Student: How does a minibinder grip a surface made mostly of loops, where greasy prolines, leucines and valines lie among arginines and exposed backbone?

Tutor: It has to cover the nonpolar patches without denying the polar groups their partners. That is the problem on our target, a methyltransferase type 11 domain-containing protein from Xanthomonadaceae. Every structure and binding effect here is inferred by computation, not observed.

Student: The target sequence is: MPAFAFTRQPDALAWFGSGHGGSILASEHARVSQALTSRSPQPWLWVSPLGGDPAHGATPATRGVHLLATATSHRLTGHVRCGLPLPLPTEAVGAIVLQHVLDAGDPQPLLQECARVLEPGGRLWLFVLNPWSPYRLRWRGAGLVPRGLGQWHLQLAAAGLVASQHVLHYGPVWRGVPDAPGHGPAPFRAARLLEAEKRVAGLIPPAPVARAWRAAPAA

The starting binder is: SMSREEAIKELKRVLREKHGIDASSIEDEDFPNPTEELAKVLREIIKERDPIAALNALFFARRRRR

A model of the two together, with the target as the first chain:
Amino acid sequence: MPAFAFTRQPDALAWFGSGHGGSILASEHARVSQALTSRSPQPWLWVSPLGGDPAHGATPATRGVHLLATATSHRLTGHVRCGLPLPLPTEAVGAIVLQHVLDAGDPQPLLQECARVLEPGGRLWLFVLNPWSPYRLRWRGAGLVPRGLGQWHLQLAAAGLVASQHVLHYGPVWRGVPDAPGHGPAPFRAARLLEAEKRVAGLIPPAPVARAWRAAPAA
Amino acid sequence: SMSREEAIKELKRVLREKHGIDASSIEDEDFPNPTEELAKVLREIIKERDPIAALNALFFARRRRR
Repeated sequence: MPAFAFTRQPDALAWFGSGHGGSILASEHARVSQALTSRSPQPWLWVSPLGGDPAHGATPATRGVHLLATATSHRLTGHVRCGLPLPLPTEAVGAIVLQHVLDAGDPQPLLQECARVLEPGGRLWLFVLNPWSPYRLRWRGAGLVPRGLGQWHLQLAAAGLVASQHVLHYGPVWRGVPDAPGHGPAPFRAARLLEAEKRVAGLIPPAPVARAWRAAPAA
Repeated sequence: SMSREEAIKELKRVLREKHGIDASSIEDEDFPNPTEELAKVLREIIKERDPIAALNALFFARRRRR
């Protein structure tokens, strides 16, 4: 049977253009901006979902490249239309933010290119969906593939990146769903931030800076 | 004079050699058209010292052609 004559599935990352997906992106934007400028004057790379609206909001004034991705990450738009390899020099950027662009498809092709273009000791911020959030019912059927923290640590390590042990939480839990009282971190928020760095040969990783994880929304 | 295909090849060469940019993932249709505009972009990229600004020169030239 010819397998290719019929429908094309909507791109999974287009879900981030919906009201529910946009709420997640909006909740992260201040942190994205902070991350992108944190290694100034080094240039930054920001990759966000092609369907996402906040991706076109306030872009930091510093030097950087903002790209918009689909689930396959082989076709990118924004500052330039391209695929992989990224049209960026090896070790050219100090900060990379991947905002939900790995919540579908194979993470490795883009992670490998990010590791290439990231300078030694540079940092990567990975925003991903939380598979344990009740909010997952709102992305059900969109073709998104939320992963657990262990899987992300393996994916980052496979690309030569060392993940921080600190995880921050972003986004809503579920509007109209009671929050669990007495929680420390906000484990049911829709999104998580993992931070990673590209190891510099011969350096010992710095001791973790004490960070408060985000508390769950007040119950 | 130089064909569009040859001009794109030259632009990709300069991006690679001067800026360390592998532009192989940029489709030929995403480069400026016509050849006069390609020549302008090539001159700008030869002068440019910042790889990010070199990419922006390419992007701006495409937008202004319409």

What touches what?

Tutor: A binder loop, including I21, S25 and I26, lies along the target's V80 to P89 stretch. The binder's helix 3 adds P51, I52, L55 and F59, while its acidic E27, D30 and D50 pair with target R75, R81 and R63. We compare each variant with the parent sequence, meaning the best design so far.

Student: What happens with D22Y, E27I, I52V and F59M together?

Tutor: Predicted binding is much weaker, and no reliable pose emerges. In the parent sequence, D22 rests on target P85, I52 on P43 and F59 on H79. Isoleucine cannot keep E27's salt bridge to R75, but any of the substitutions could be responsible.

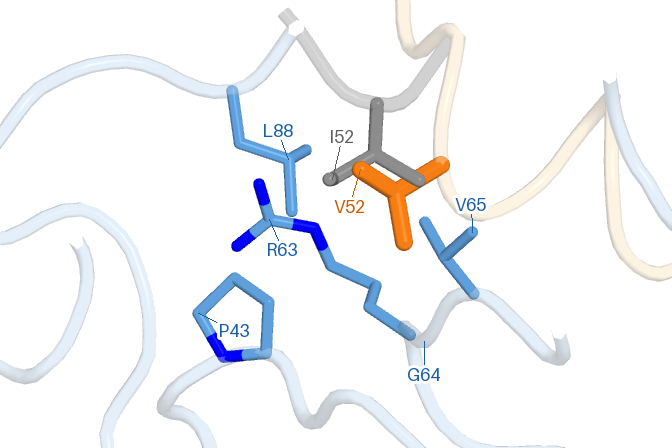
I52V near target P43, R63, G64, V65 and L88, with the old side chain gray, the new one orange and target residues blue. Throughout, dashed lines are the polar contacts of just the one model drawn; the discussion ignores those that don't recur across predictions.

Student: And G20I with L55N?

Tutor: The pair is computed to be very unfavorable, leaving the binder's placement uncertain. L55 covers target P87, a nonpolar ring poorly suited to asparagine's amide. G20 only grazes target L88 and P89, but a branched residue could strain its loop. We cannot separate these possibilities.

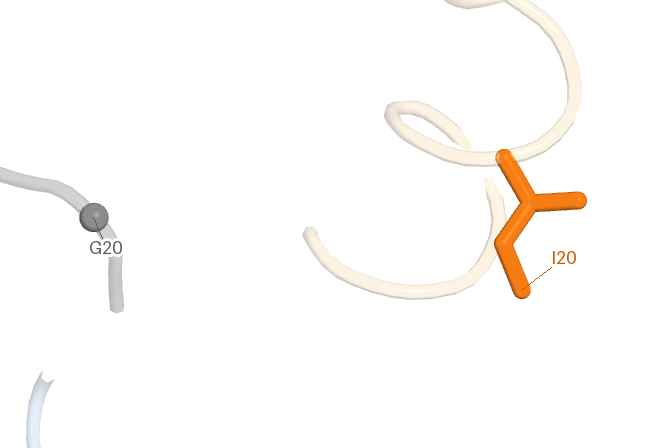
G20I, with the variant overlaid on the parent pose and no target residue near enough to draw.

Student: What about N56R alone?

Tutor: It is predicted to be helpful, and this variant becomes the parent sequence. In helix 3, asparagine hardly reaches target H79. Arginine lies against that ring and hydrogen-bonds to the backbone of target G64, so its length and hydrogen-bond donors probably both matter. Binder L55 also gains contact with V80, and F59 with R81, while D22 leaves P85.

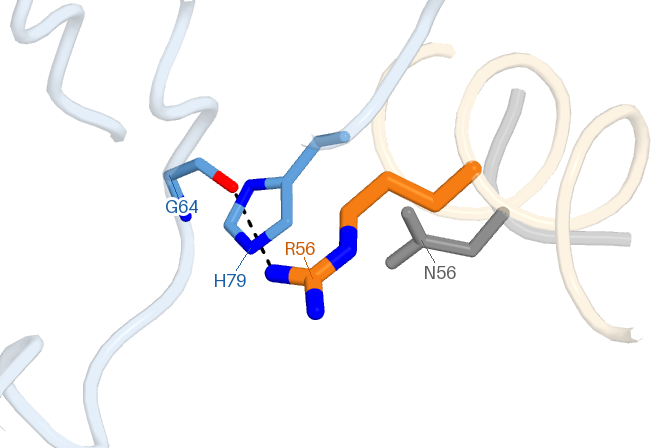
N56R beside target G64 and H79.

Student: Suppose we combine P51K and R56Q.

Tutor: The modelled interaction gets far weaker. Lysine still touches target P89, as proline does. Glutamine, however, loses both the G64 hydrogen bond and the H79 contact, merely brushing R63. Its shorter reach is a plausible cause, though P51K may contribute.

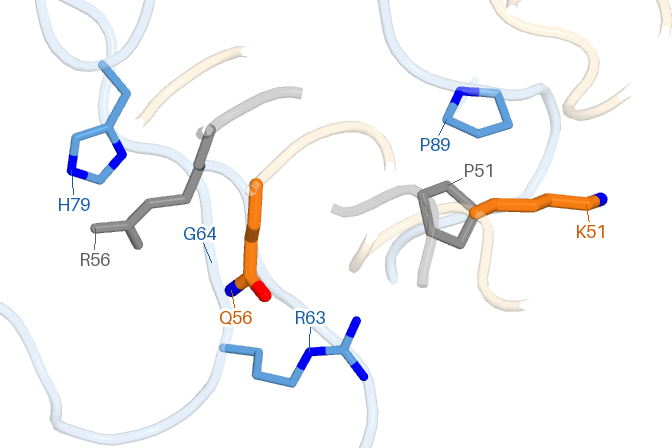
R56Q and P51K with target R63, G64, H79 and P89.

Student: How do I26K and R62Q fare?

Tutor: They are predicted to be very harmful, with no dependable pose. Loop residue I26 sits against target C82 and P87, whereas R62 in helix 3 has no steady partner. I suspect the charge placed on a nonpolar patch, but the variant does not isolate it.

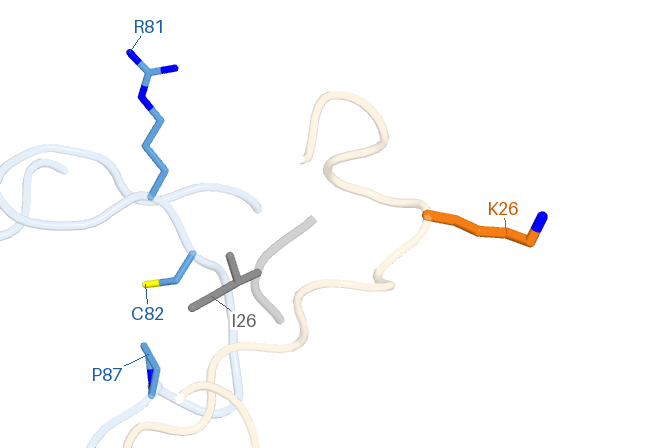
I26K overlaid on the parent pose, near target R81, C82 and P87.

Student: What does L55M do?

Tutor: It is predicted to be harmless, with no clear gain, so leucine stays. Methionine keeps the contacts with target V80 and P87 but gives up L88. This patch apparently accepts more than one hydrophobic shape.

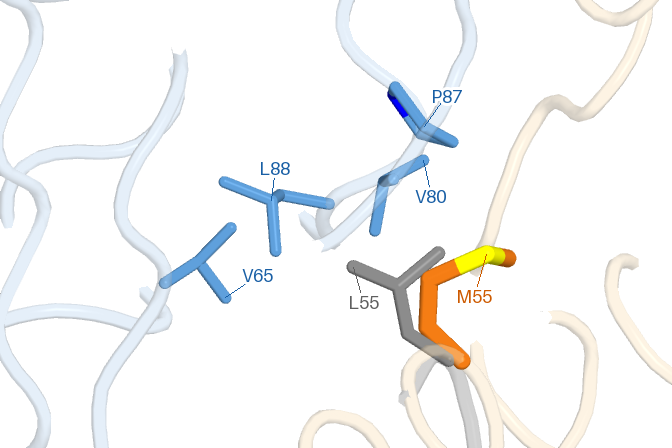
L55M among target V65, V80, P87 and L88.

Student: And P51V?

Tutor: Predicted binding is weaker. Both side chains touch target P89, so the contacts do not explain it. Proline often suits the beginning of a helix, and its rigidity may help position helix 3.

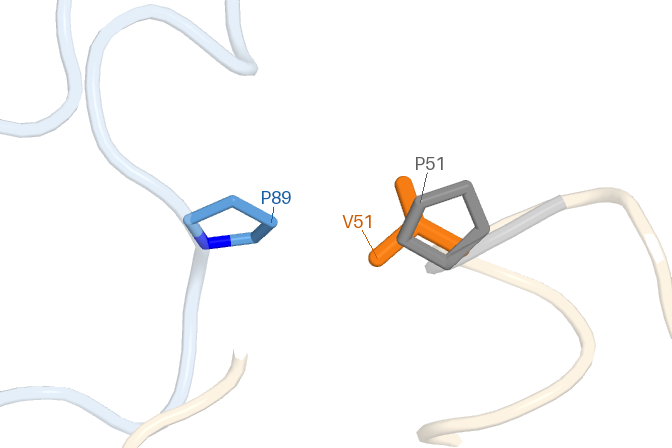
P51V next to target P89.

Student: What about L55I together with F59E?

Tutor: The combination is computed to be favorable, and both substitutions enter the parent sequence. Isoleucine retains target V80 and P87, though not L88. Position 59 shifts from V80 and R81 to H79, where glutamate may suit the polar, positively charged surroundings, although no salt bridge appears. Binder I21 also gains L88, and R62 meets R81. Neither substitution can take the credit alone.

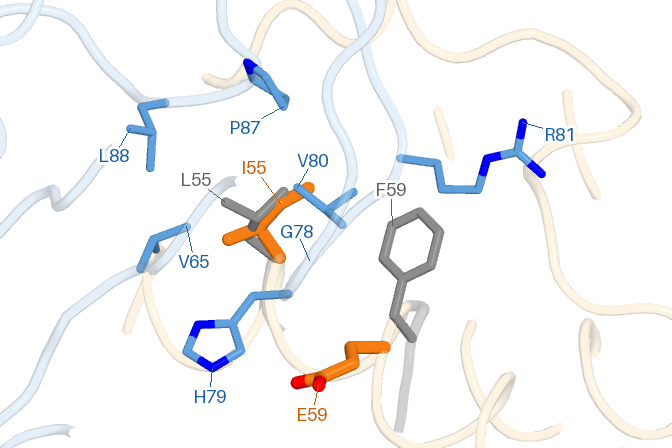
L55I and F59E with target residues including H79, V80, R81 and P87.

Student: Now take G20Y, D22Y, I55M and E59Y.

Tutor: The modelled interaction gets much weaker, and the binder finds no convincing position. G20 and D22 only skim the target's P85 to P89 loop, I55 covers V80 and P87, and E59 meets H79. Methionine at 55 is tolerated in the earlier background, so the bulky tyrosines are likelier culprits, perhaps through crowding.

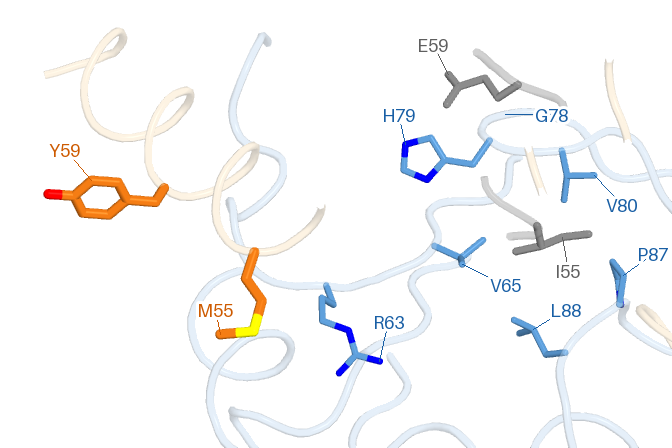
I55M and E59Y overlaid on the parent pose, near target V65, H79, V80 and P87.

Student: What does R56I do by itself?

Tutor: It is predicted to be very harmful. Here arginine hydrogen-bonds to target H79 and the G64 backbone, and lies against V65 and H79. Isoleucine has no side-chain donor and only grazes G64. Considering asparagine and glutamine too, this position seems to need both reach and hydrogen bonding.

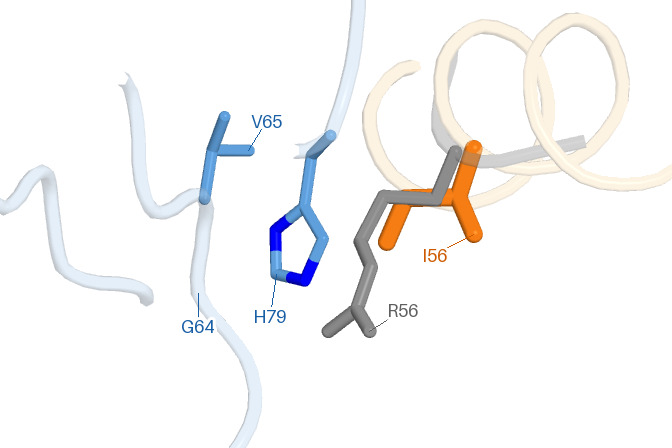
R56I with target G64, V65 and H79.

Student: How about I21L, S25A, I26V and R62N?

Tutor: That set is computed to be strongly unfavorable, and no trustworthy pose remains. In the parent sequence, I21 covers target P87, L88 and P89, I26 meets C82 and P87, and R62 lies near the like-charged R81. S25 hydrogen-bonds to the backbone of G83 and P85. Alanine lacks its hydroxyl, a plausible cost that we cannot disentangle from the other substitutions.

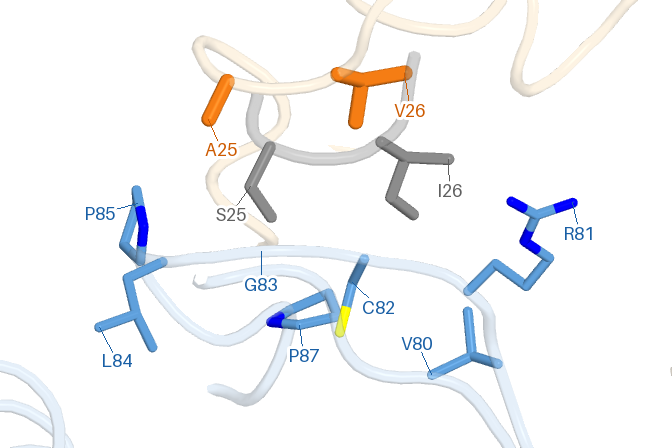
S25A and I26V overlaid on the parent pose, along target V80 to P85 and P87.

Student: And S25I alone?

Tutor: Predicted binding is far weaker, again without a settled pose. Serine nestles against target G83, L84 and P85, bonding to target backbone through both its own backbone and its hydroxyl. Isoleucine removes the hydroxyl and adds bulk, and either could disrupt such a close fit.

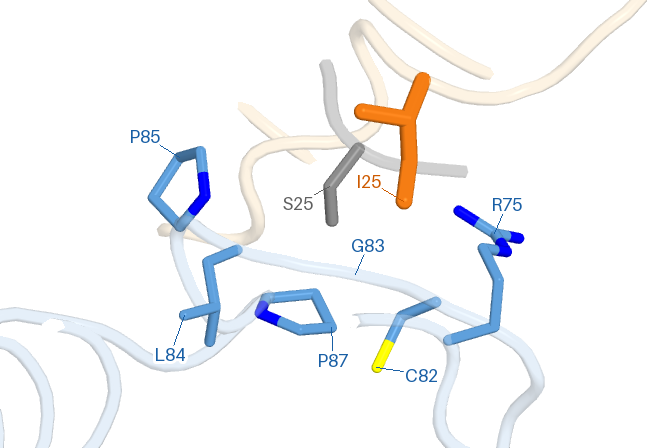
S25I overlaid on the parent pose, near target R75, C82, G83, L84, P85 and P87.

Student: What about R62K?

Tutor: The modelled interaction is essentially unchanged, so arginine stays. Lysine makes no lasting contact, ending the like-charge encounter with target R81, but binder D30 loses its salt bridge to that residue. The effects may cancel, or both may be minor.

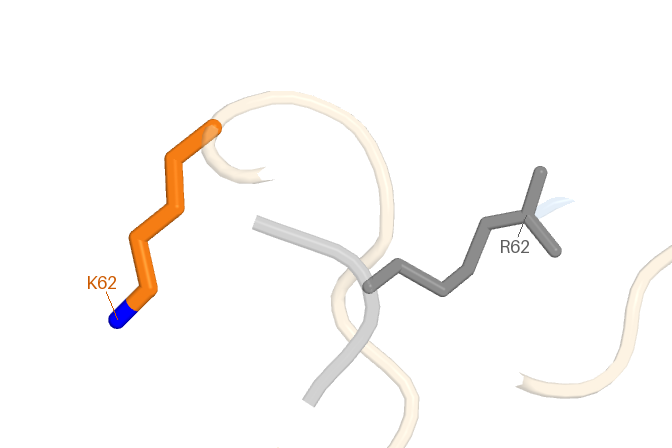
R62K, with the parent binder overlaid on the new pose and no target residue near enough to draw.

Student: Consider I26V, F31Y, P32K and N33L.

Tutor: Predicted binding is stronger, and the parent sequence takes on all four. Valine keeps target P87 and trades C82 for V80. Loop positions 31 to 33 make no steady target contact before or after, so any effect is probably through loop shape. Binder E27 gains a backbone-to-backbone hydrogen bond with R81 and D22 returns to P85, while I55 leaves V80 and R62 leaves R81. No single substitution is isolated, but valine at 26 is evidently acceptable here, despite its presence in the variant with S25A.

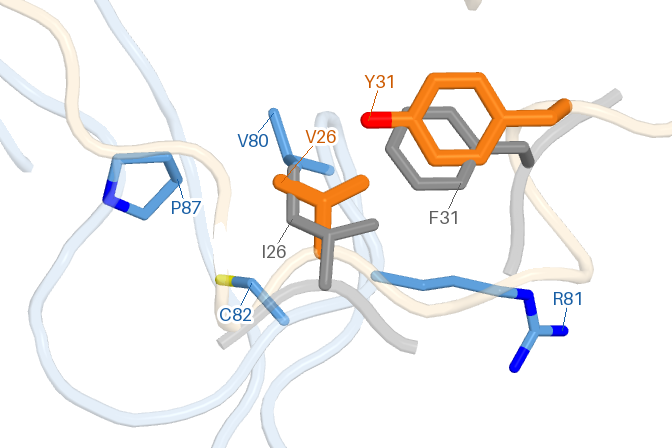
I26V and F31Y with target V80, R81, C82 and P87.

Student: What follows from G20N with E29M?

Tutor: They are computed to be highly unfavorable. Glycine brushes target L88, P89 and T90, and asparagine only P89. Loop residue E29 lies against target R81, but methionine has no stable contact. Losing an acid beside that arginine may matter, though G20N could share the blame.

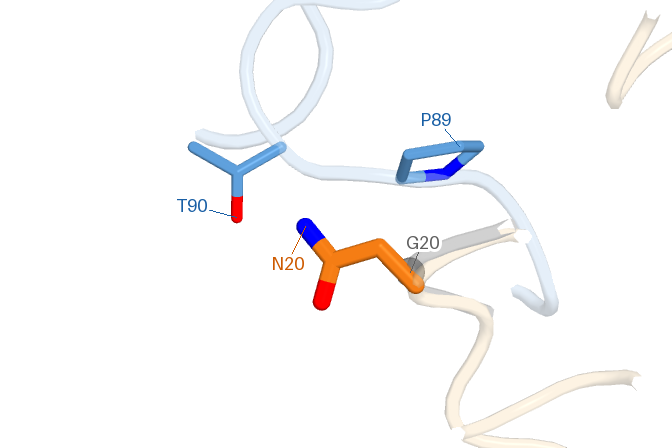
G20N near target P89 and T90.

Student: And G20S on its own?

Tutor: It is predicted to be harmless but no improvement, so glycine stays. Serine just brushes target P89, and binder D22 loses P85. Position 20 therefore seems to accept a small side chain; larger ones appear only alongside other substitutions.

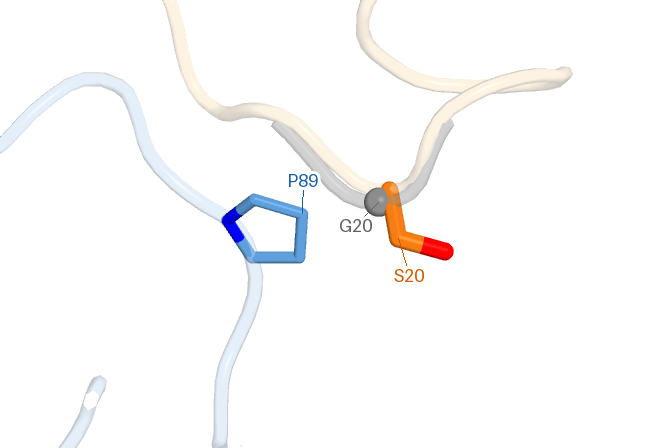
G20S near target P89.

Student: Which design comes out best overall?

Tutor: The one carrying I26V, F31Y, P32K, N33L, L55I, N56R and F59E. Its predicted binding is much stronger than the starting binder's, and its interface is modelled with confidence.

Its sequence is: SMSREEAIKELKRVLREKHGIDASSVEDEDYKLPTEELAKVLREIIKERDPIAAIRALEFARRRRR

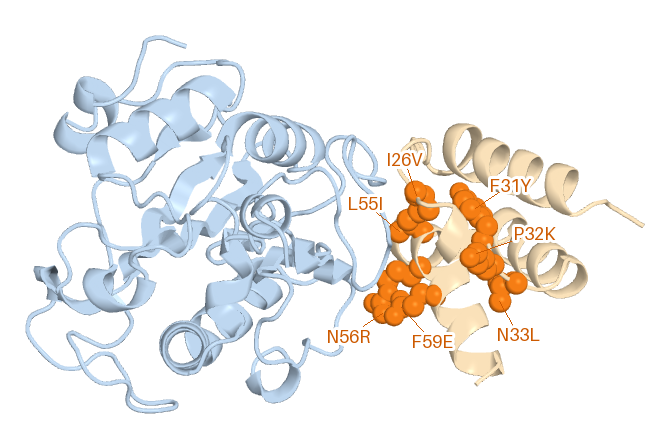
The final complex, with the target pale blue, the binder pale orange and side chains that differ from the start as orange spheres.

Student: So what does this target want from a binder?

Tutor: The predictions favor hydrophobic cover combined with hydrogen bonds to exposed backbone. The clearest preferences are binder S25, small and polar against target G83 and P85, and binder R56, long enough to reach G64 and H79. Proline is preferred to valine at 51, beside target P89.

Binder I21, V26 and I55 cover target P87 and its neighbors, with some latitude among nonpolar shapes at 26 and 55, while I52 covers P43, G64 and V65. Around them, binder D50 pairs with R63, E59 meets H79, and E27, E29 and D30 gather at R81, though these contacts are not tested singly.

The predictions argue against a bulky hydrophobe at 25 or a shorter, uncharged residue at 56. Less certainly, because the evidence comes from combined substitutions, they also discourage large residues at 20 and 22, polar or charged ones at 26 and 55, and removing the acids at 27 and 29.